# Side-chain edits in an antibody Fv modelled against a DUF3489 protein

The starting design was an antibody Fv of 228 residues, modelled against a helical patch and adjoining loop of a DUF3489 domain-containing protein from Rhodospirillales. All structures and binding outcomes were computed rather than measured. Numbering runs sequentially along each chain and follows no antibody scheme.

Target: MAPPPEKKDRRPRDSKQAQLIAMLKRPQGASINEIVSSFGWLPRTARGAIAGALKKKLGLNIVSEKIDSRRIYRIKE

Starting design: VH: EVQLLESGGGLVQPGGSLRLSCAASGFTFGDDDLMWVRQAPGKGLEWVSGIYVRDDIIVYADSVKGRFTISRDNSKNTLYLQMNSLRAEDTAVYYCAYRKDDEYEPRGIDIWGQGTMVTVSS VL: DIQMTQSPSTLSASVGDRVTITCRASQSVKNYFAWYQQKPGKAPKLLIYKASSLASGVPSRFSGSGSGTEFTLTISSLQPDDFATYYCQQEYKIPTFGQGTKVEIK

In silico complex, binder last:
């Protein structure tokens, strides 16, 4: 996996979506907190990207479960 | 009959501190979004801070980060804003705001208090 | 931060006029965008959320359009109750408001 771009605020849109997919493909998945921190989004923006862009448009199989009072999202293949 | 009521505003000197409270009636905060928005006299709206309770996330505007602390007390159904190191620029009406968390949809802010005035002046 | 710029800052209009207010975001906010109305001494009132959805109890003469970086609030036939200041807001990232547009009686 390539390292992140040098400039945080200059990332292309496709790069952010690819980064989100990579985060959700990890065995531990990602919480909304981690996604918000990585992209500078609000929580609903993060949930909207998962539900809309990834799940609905791309058809990715995304599951979630609550662990230690936090909801963890993962891509399940 | 949903209502938000702010209190704790007043006159304070630069460098001072003040704690704002916002009591909810007619509903319980729950896992929904809680926010403070301010408006300097004759000026526009500025978002200050929010608690995204479902995700356990707190966010601050850069202008207040490190000086203001947002918190809540579930037993009192009350939102707080602790304001330290106050500056003249912090002079504003402070609104408490609430938004029901709709997991997927942007909802805007549909429930606002009437505001409490904070004046930071020598 | 995402900067929101409204145009015009002040608008003079007569009852019955079609009024259009625009808001430009410094980067895409998709549809994470709302319009508010505020009258002196009152809290803001939500008019439009999700760029184009009318909030509960808001008259149908109000409409919103746009996505990404360019957004428009339209009042199809201005009424006396509509003389107020209007604010756009994004909530894609740390929320920010436009500077406001004051709609005044001509």
């Amino acid at each position: 996996m390539a390292p992140p771009p040098e400039k945080k605020d200059r990332r292309p849109r496709d790069s952010k979506q690819a980064q989100l997919i990579a985060m959700l493909k990890r065995p531990q998945g990602a919480s909304i907190n981690e996604i918000v921190s990585s992209f500078g989004w609000l929580p609903r923006t993060a949930r909207g990207a998962i539900a809309g862009a990834l799940k609905k448009k791309l058809g990715l199989n995304i599951v979630s479960e609550k662990i230690d009072s936090r909801r963890i999202y993962r891509i399940k293949e | 009959e949903v209502q938000l009521l702010e209190s704790g505003g007043g006159l304070v000197q630069p460098g001072g501190s003040l704690r704002l409270s916002c009591a909810a009636s007619g509903f319980t905060f729950g896992d929904d979004d809680l926010m403070w928005v301010r408006q300097a006299p004759g000026k526009g709206l500025e978002w200050v801070s929010g608690i995204y309770v479902r995700d356990d996330i707190i966010v601050y505007a850069d202008s207040v980060k490190g000086r203001f602390t947002i918190s809540r007390d579930n037993s009192k159904n009350t939102l707080y804003l602790q304001m330290n190191s106050l500056r003249a620029e912090d002079t504003a009406v402070y609104y408490c705001a609430y938004r029901k968390d709709d997991e997927y949809e942007p909802r805007g802010i549909d429930i606002w208090g009437q505001g409490t005035m904070v004046t930071v002046s020598s | 931060d995402i900067q929101m710029t409204q145009s015009p800052s002040t608008l003079s209009a007569s009852v019955g006029d079609r009024v259009t207010i625009t808001c430009r975001a410094s980067q895409s906010v998709k549809n994470y965008f709302a319009w508010y109305q505020q009258k002196p001494g009152k809290a803001p009132k939500l008019l439009i959320y999700k760029a184009s959805s009318l909030a509960s109890g808001v008259p149908s003469r109000f409409s919103g359009s746009g996505s990404g970086t360019e957004f428009t609030l339209t009042i199809s036939s201005l009424q006396p109750d509509d003389f107020a200041t209007y604010y756009c807001q994004q909530e894609y990232k740390i929320p920010t408001f436009g500077q406001g547009t004051k709609v005044e009686i001509k």

Heavy-chain Y52, D55 and I57, in CDR-H2, lay across target I32, N33, V36, L42 and P43. Heavy-chain D33 formed a salt bridge with target R44, while heavy-chain D55 and D101 paired with target R47. Heavy-chain R99 and R54 sat near target R44 and R47, respectively. Light-chain Y92, K93 and P95, in CDR-L3, covered the target's G40–L42 loop, and light-chain Y32 and Y92 rested on target T45.

Each variant was compared with the parent sequence, meaning the best design up to that point.

## 1. Heavy-chain Y52N and light-chain Y32F

The variant with heavy-chain Y52N and light-chain Y32F was predicted to underperform the parent sequence by a wide margin. Heavy-chain Y52 had packed against target L42 and P43, and light-chain Y32 against target T45. No reliable complex emerged, so the effects of losing a ring at one site and a hydroxyl at the other could not be separated.

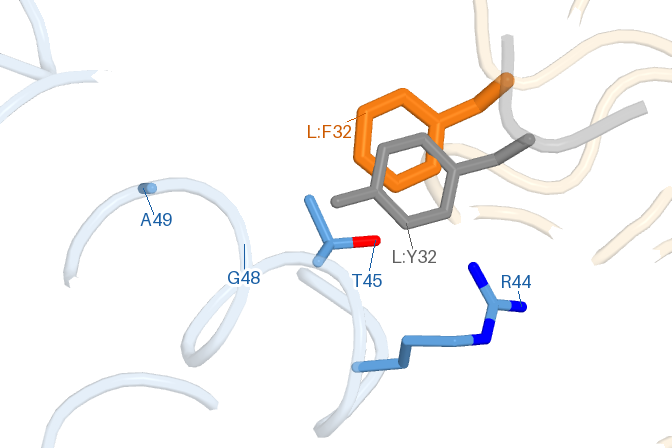
Light-chain Y32F near target R44, T45 and G48, with the old side chain in gray, the new one in orange and target residues in blue. Each close-up shows one of several predicted models, with close polar atoms joined by dashes; the description keeps to bonds found in a majority of the models.

## 2. Light-chain E91Q

With the parent sequence as the baseline, light-chain E91Q left predicted affinity about level. Glutamate and glutamine at this CDR-L3 position both only grazed target L42 and T45, although heavy-chain I57 lost contact with target I32. The charge appeared to contribute little in this background.

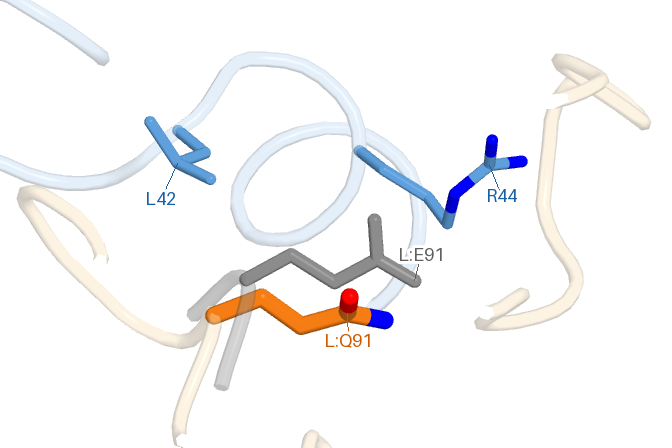
Light-chain E91Q with target L42 and R44.

## 3. Heavy-chain R54K

Heavy-chain R54K brought no appreciable change in predicted binding. The arginine had placed a positive charge near target R47, whereas the lysine made no persistent target contact. Heavy-chain Y104 also gained packing against target G48. The neighbouring like charges had apparently cost little.

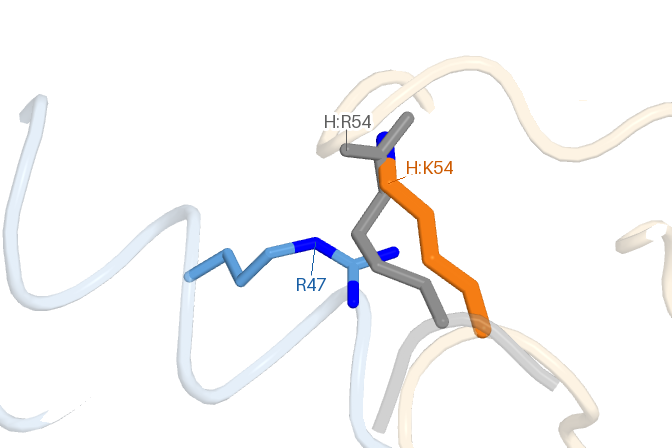
Heavy-chain R54K with target R47.

## 4. Heavy-chain Y52R

Carrying heavy-chain Y52R, the binder formed a far weaker predicted interaction than the parent sequence. The model could not place it with confidence. A flexible, charged arginine was probably a poor substitute for a flat ring against the nonpolar side chains of target L42 and P43.

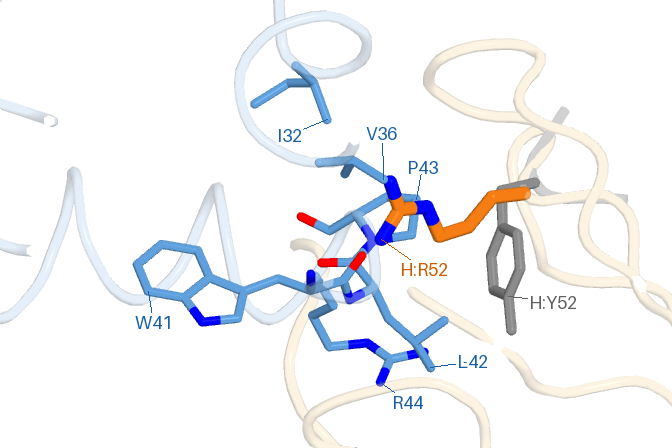
Heavy-chain Y52R, laid onto the parent's pose, with target V36, L42, P43 and R44.

## 5. Heavy-chain E105I

Following heavy-chain E105I, the binder was expected to hold the target about as tightly as the parent sequence. This CDR-H3 residue hydrogen-bonded to target R44 through its backbone both before and after the edit, which probably explained why a branched hydrocarbon could replace an acid.

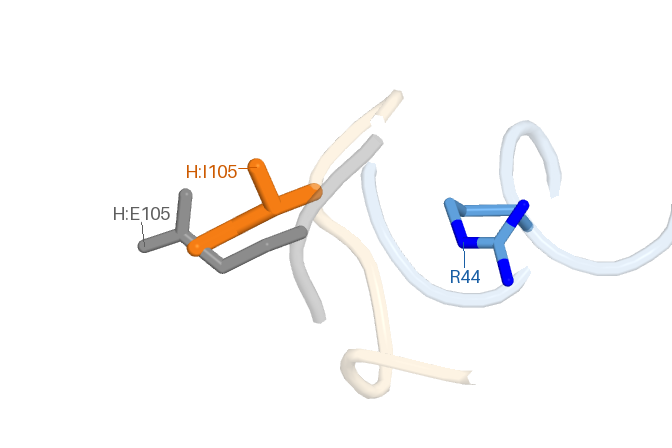
Heavy-chain E105I with target R44.

## 6. Heavy-chain P106F and light-chain Y92L

The variant with heavy-chain P106F and light-chain Y92L seemed, in the model, to bind less strongly than the parent sequence. The phenylalanine packed against target R44, which the proline had only brushed. The leucine kept the tyrosine's packing on target W41 and T45 and its backbone hydrogen bonds to target L42 and T45.

Elsewhere, light-chain Y32 gained a hydrogen bond to the target T45 backbone, while heavy-chain I57 lost target I32 and light-chain K93 lost target W41. These mixed changes did not single out either edit.

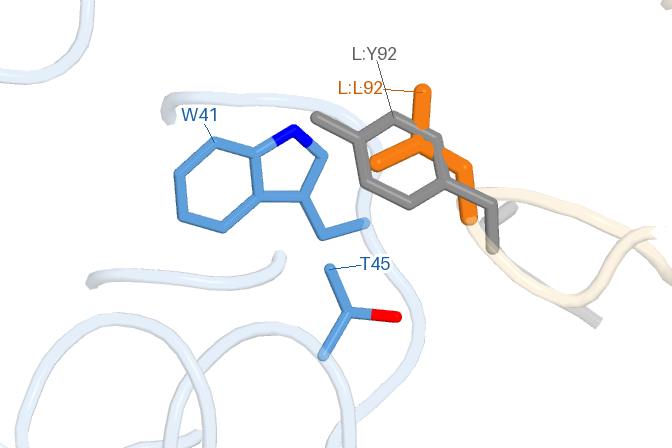
Light-chain Y92L with target W41 and T45.

## 7. Heavy-chain D55N

The heavy-chain D55N variant outperformed the parent sequence in predicted binding and replaced it. The aspartate had packed on target I32 and P43 and formed a salt bridge with target R47. The asparagine kept the I32 contact, hydrogen-bonded to R47 and, through its backbone, bonded to target N33.

The heavy-chain K100 backbone also gained a hydrogen bond to target R44. Heavy-chain R54 no longer lay close to target R47, and heavy-chain I57 lost target I32. A neutral amide may have suited this partly nonpolar site because it is less costly to bury than a carboxylate.

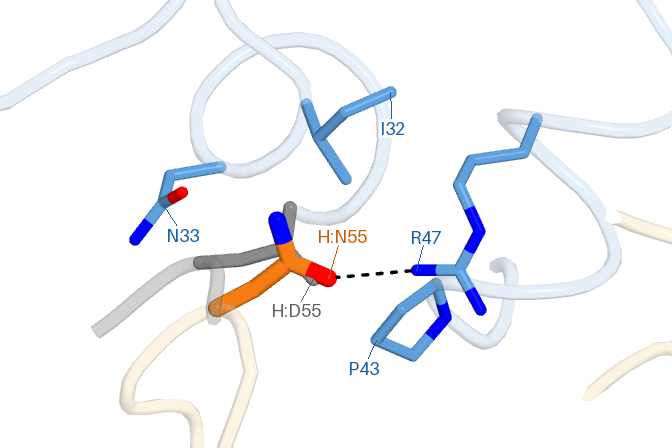
Heavy-chain D55N with target I32, N33, P43 and R47.

## 8. Heavy-chain D102T and light-chain P95M

Against the new parent sequence, heavy-chain D102T with light-chain P95M sharply lowered predicted affinity. Heavy-chain D102 had lain at the edge of target R44 and R47, and light-chain P95 had packed on target L42. The variant yielded no dependable pose. Loss of an acid near the arginines, loss of a proline that constrained CDR-L3, or both could have been responsible.

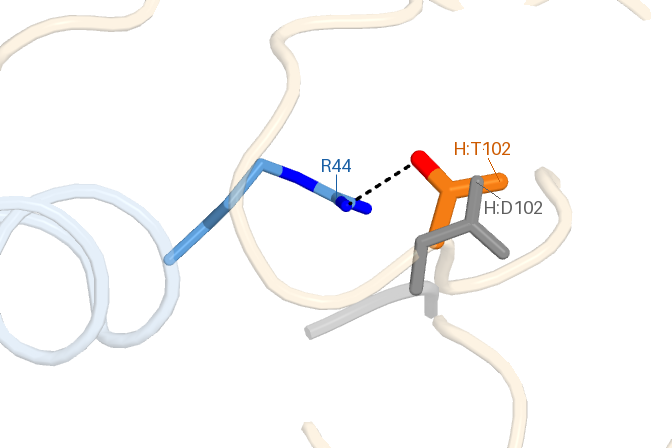
Heavy-chain D102T with target R44.

## 9. Light-chain E91S

Light-chain E91S was a regression from the parent sequence in predicted binding. Like the glutamate, the serine made only glancing contact with target L42 and T45. However, heavy-chain Y104 lost its packing on target R47 and A51, heavy-chain E105 lost its backbone bond to target R44, and heavy-chain R54 again approached target R47. Since glutamine had been tolerated earlier, side-chain length may have mattered, perhaps in supporting CDR-H3.

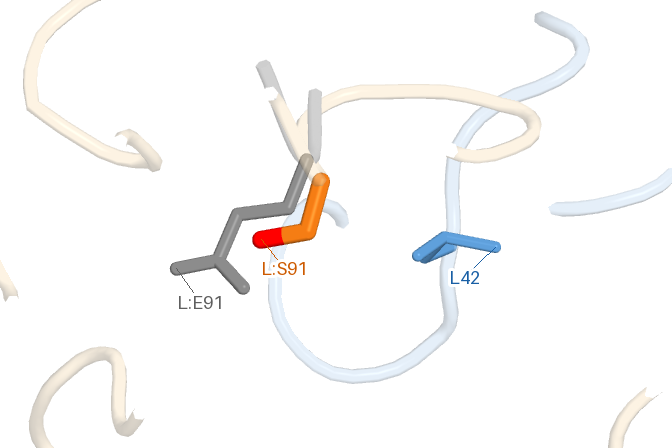
Light-chain E91S with target L42.

## 10. Heavy-chain D33I and D102H

With heavy-chain D33I and D102H, the modelled interaction was far weaker than that of the parent sequence. No trustworthy binding arrangement was found. The edits removed the CDR-H1 salt bridge to target R44 along with an acid bordering target R44 and R47. Less negative charge facing these arginines was a plausible cause, although neither edit was tested alone.

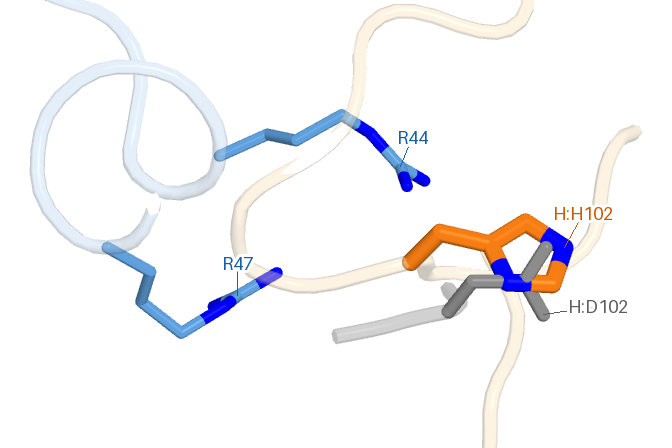
Heavy-chain D102H, laid onto the parent's pose, with target R44 and R47.

## 11. Heavy-chain R99E

After heavy-chain R99E, the binder was predicted to bind more tightly, and this variant became the parent sequence. The CDR-H3 arginine had faced the like charge of target R44, and the glutamate formed a salt bridge with it instead. Light-chain E91 also gained a salt bridge to target R44, and heavy-chain N55 packed on target P43.

The reversal probably helped by turning repulsion into attraction and letting acids from both chains surround target R44. The gain came even though heavy-chain R54 was again near target R47.

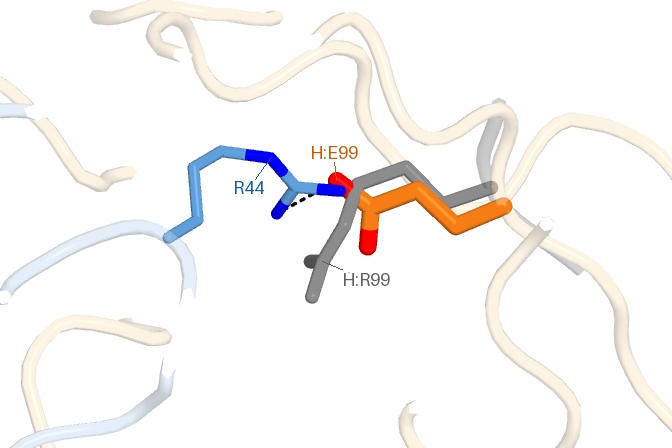
Heavy-chain R99E with target R44.

## 12. Heavy-chain Y104A and light-chain Y32P

The variant with heavy-chain Y104A and light-chain Y32P appeared to bind less strongly than the parent sequence in the prediction. Heavy-chain Y104 had packed on target R47 and A51, but the alanine scarcely reached target R44, R47 and G48. In CDR-L1, the proline retained none of the tyrosine's packing on target R44 and T45. Both edits removed contact surface, so either could have contributed.

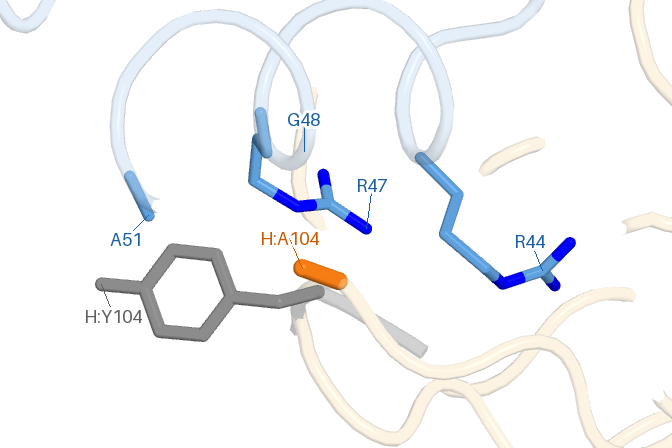
Heavy-chain Y104A with target R44, R47, G48 and A51.

## 13. Heavy-chain Y52V

The heavy-chain Y52V variant fell far short of the parent sequence in predicted binding. The valine kept contact with target P43 but lost target L42, which heavy-chain V59 picked up. Heavy-chain N55 lost its backbone bond to target N33, heavy-chain I57 lost target V36, and light-chain Y32 lost target R44. Hydrophobicity alone seemed insufficient, as the short side chain could not span both L42 and P43 on the target.

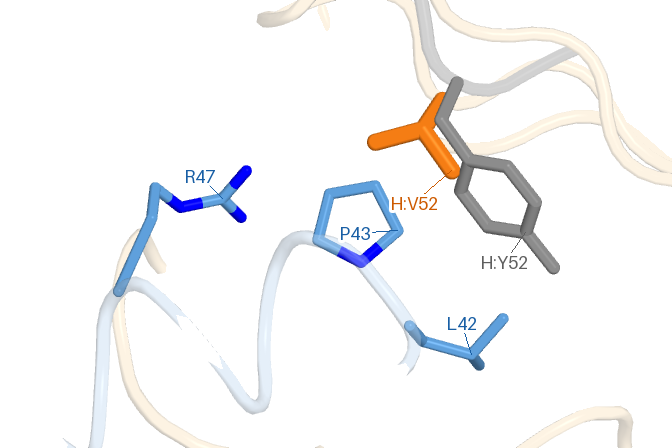
Heavy-chain Y52V with target L42, P43 and R47.

## 14. Heavy-chain Y52P and E99K

Relative to the parent sequence, heavy-chain Y52P with E99K greatly reduced predicted affinity. The complex could not be modelled with confidence. One edit removed the aromatic ring from target L42 and P43, and the other exchanged a salt-bridge partner of target R44 for a positive charge. Earlier single edits suggested that both were unfavorable, but their shares were unresolved.

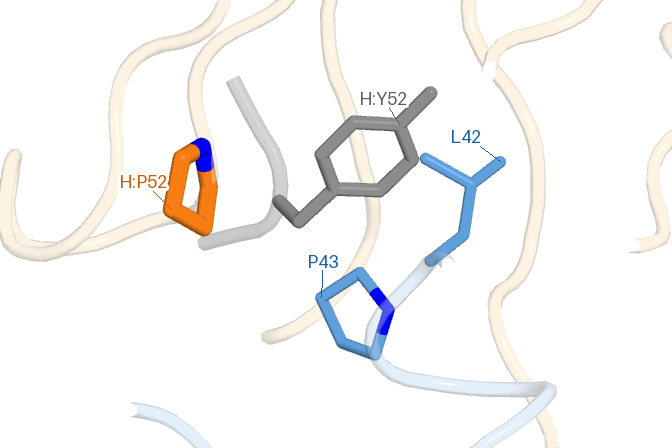
Heavy-chain Y52P, laid onto the parent's pose, with target L42 and P43.

## 15. Heavy-chain Y104V and light-chain Y92F

Heavy-chain Y104V with light-chain Y92F was an improvement in predicted binding, and both edits passed into the parent sequence. The valine packed on target R47 and G48, where the tyrosine had packed on R47 and A51. The phenylalanine gave up a hydrogen bond that light-chain Y92 had by then formed with target W41. It kept the packing on target W41 and T45 and the backbone bonds to target L42 and T45.

A compact side chain may have fitted well against the helix at target G48, or the hydroxyl-free ring may have suited target W41. Neither edit could be credited alone.

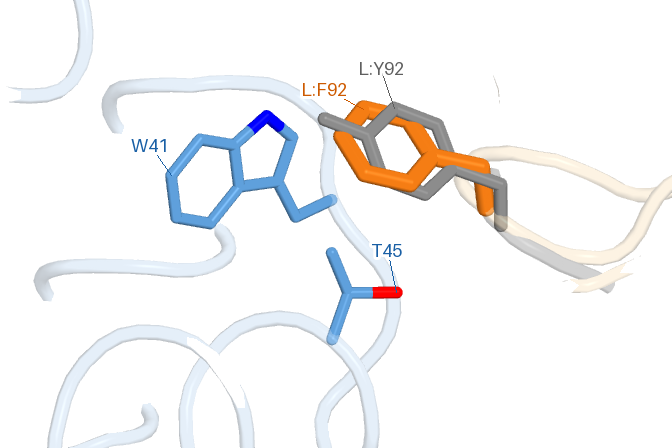
Light-chain Y92F with target W41 and T45.

## 16. Heavy-chain Y52F and P106M

Carrying heavy-chain Y52F and P106M, the binder roughly matched the parent sequence in predicted interaction strength. The phenylalanine preserved packing on target L42 and P43. The methionine only skimmed target R44, on which the proline now packed, and heavy-chain K100 lost its backbone bond to that arginine. The ring of heavy-chain Y52 thus seemed to matter more than its hydroxyl, although the two edits could have offset each other.

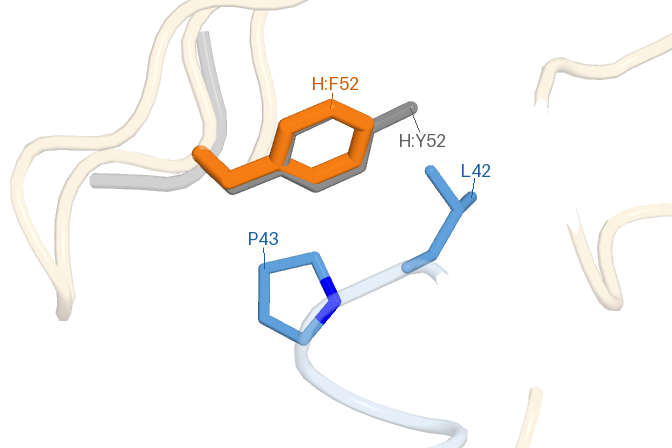
Heavy-chain Y52F with target L42 and P43.

## 17. Heavy-chain Y52N

Following heavy-chain Y52N alone, the binder was expected to bind far less tightly than the parent sequence. The asparagine packed on target P43 but not L42. The backbone bonds from heavy-chain N55 to target N33 and from heavy-chain K100 to target R44 also disappeared. As with valine, a small side chain apparently left the surrounding interface poorly supported, and this edit may have been enough to account for variant 1.

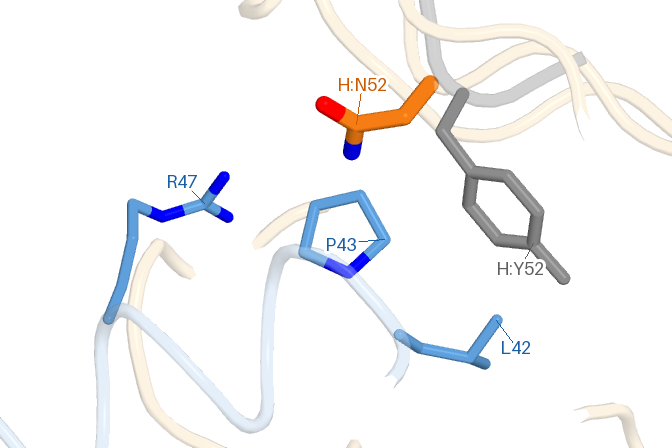
Heavy-chain Y52N with target L42, P43 and R47.

## 18. Light-chain Y32P and I94L

The variant with light-chain Y32P and I94L seemed, by computation, to bind less strongly than the parent sequence. The proline again gave up the tyrosine's packing on target R44 and T45, while the leucine, like the isoleucine, was marginal to target G40 and L42. Target R44 also lost its salt bridge with light-chain E91 and its bond to the heavy-chain K100 backbone. The contacts pointed toward Y32P, but that edit was never isolated.

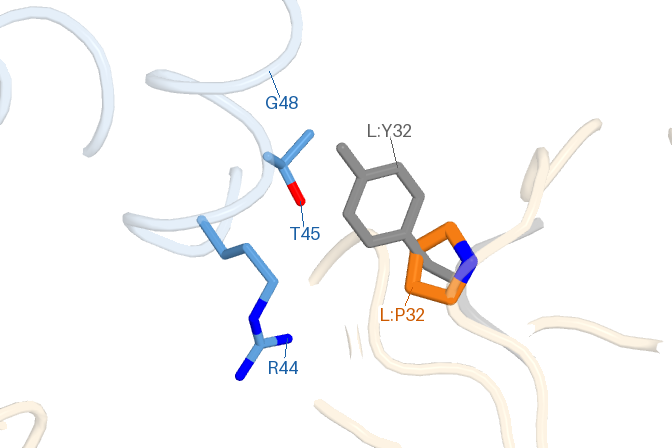
Light-chain Y32P with target R44, T45 and G48.

## The final design and what the target favored

The best design was variant 15, which carried heavy-chain D55N, R99E and Y104V and light-chain Y92F. Its predicted binding was far better than that of the starting design, and its interface was modelled with confidence.

Final design: VH: EVQLLESGGGLVQPGGSLRLSCAASGFTFGDDDLMWVRQAPGKGLEWVSGIYVRNDIIVYADSVKGRFTISRDNSKNTLYLQMNSLRAEDTAVYYCAYEKDDEVEPRGIDIWGQGTMVTVSS VL: DIQMTQSPSTLSASVGDRVTITCRASQSVKNYFAWYQQKPGKAPKLLIYKASSLASGVPSRFSGSGSGTEFTLTISSLQPDDFATYYCQQEFKIPTFGQGTKVEIK

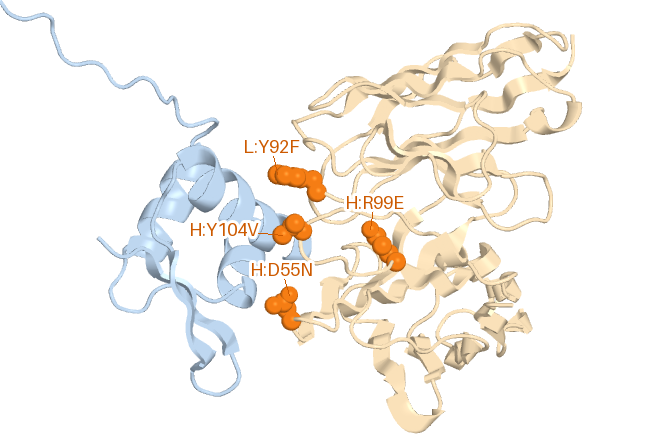
The final complex, with the target in pale blue, the binder in pale orange and the side chains that differ from the start as orange spheres.

The predictions favored an aromatic ring at heavy-chain position 52, spanning target L42 and P43, and an acidic surround for target R44, supplied by heavy-chain D33 and E99 and light-chain E91. Near target R47, heavy-chain D101 provided a salt bridge, but a neutral amide was preferred at heavy-chain position 55, beside target I32 and N33.

The best model also had a compact valine at heavy-chain position 104 against target R47 and G48, a phenylalanine at light-chain position 92 against target W41 and T45, and light-chain Y32 against target R44 and T45. Heavy-chain position 105, which bonded through its backbone, tolerated isoleucine, and heavy-chain position 54 tolerated lysine.

The predictions argued against non-aromatic residues at heavy-chain position 52, a positive charge at heavy-chain position 99 and shortening light-chain E91 to serine. On the weaker evidence of paired edits, they also disfavored proline at light-chain position 32 and replacement of heavy-chain D33, heavy-chain D102 or light-chain P95.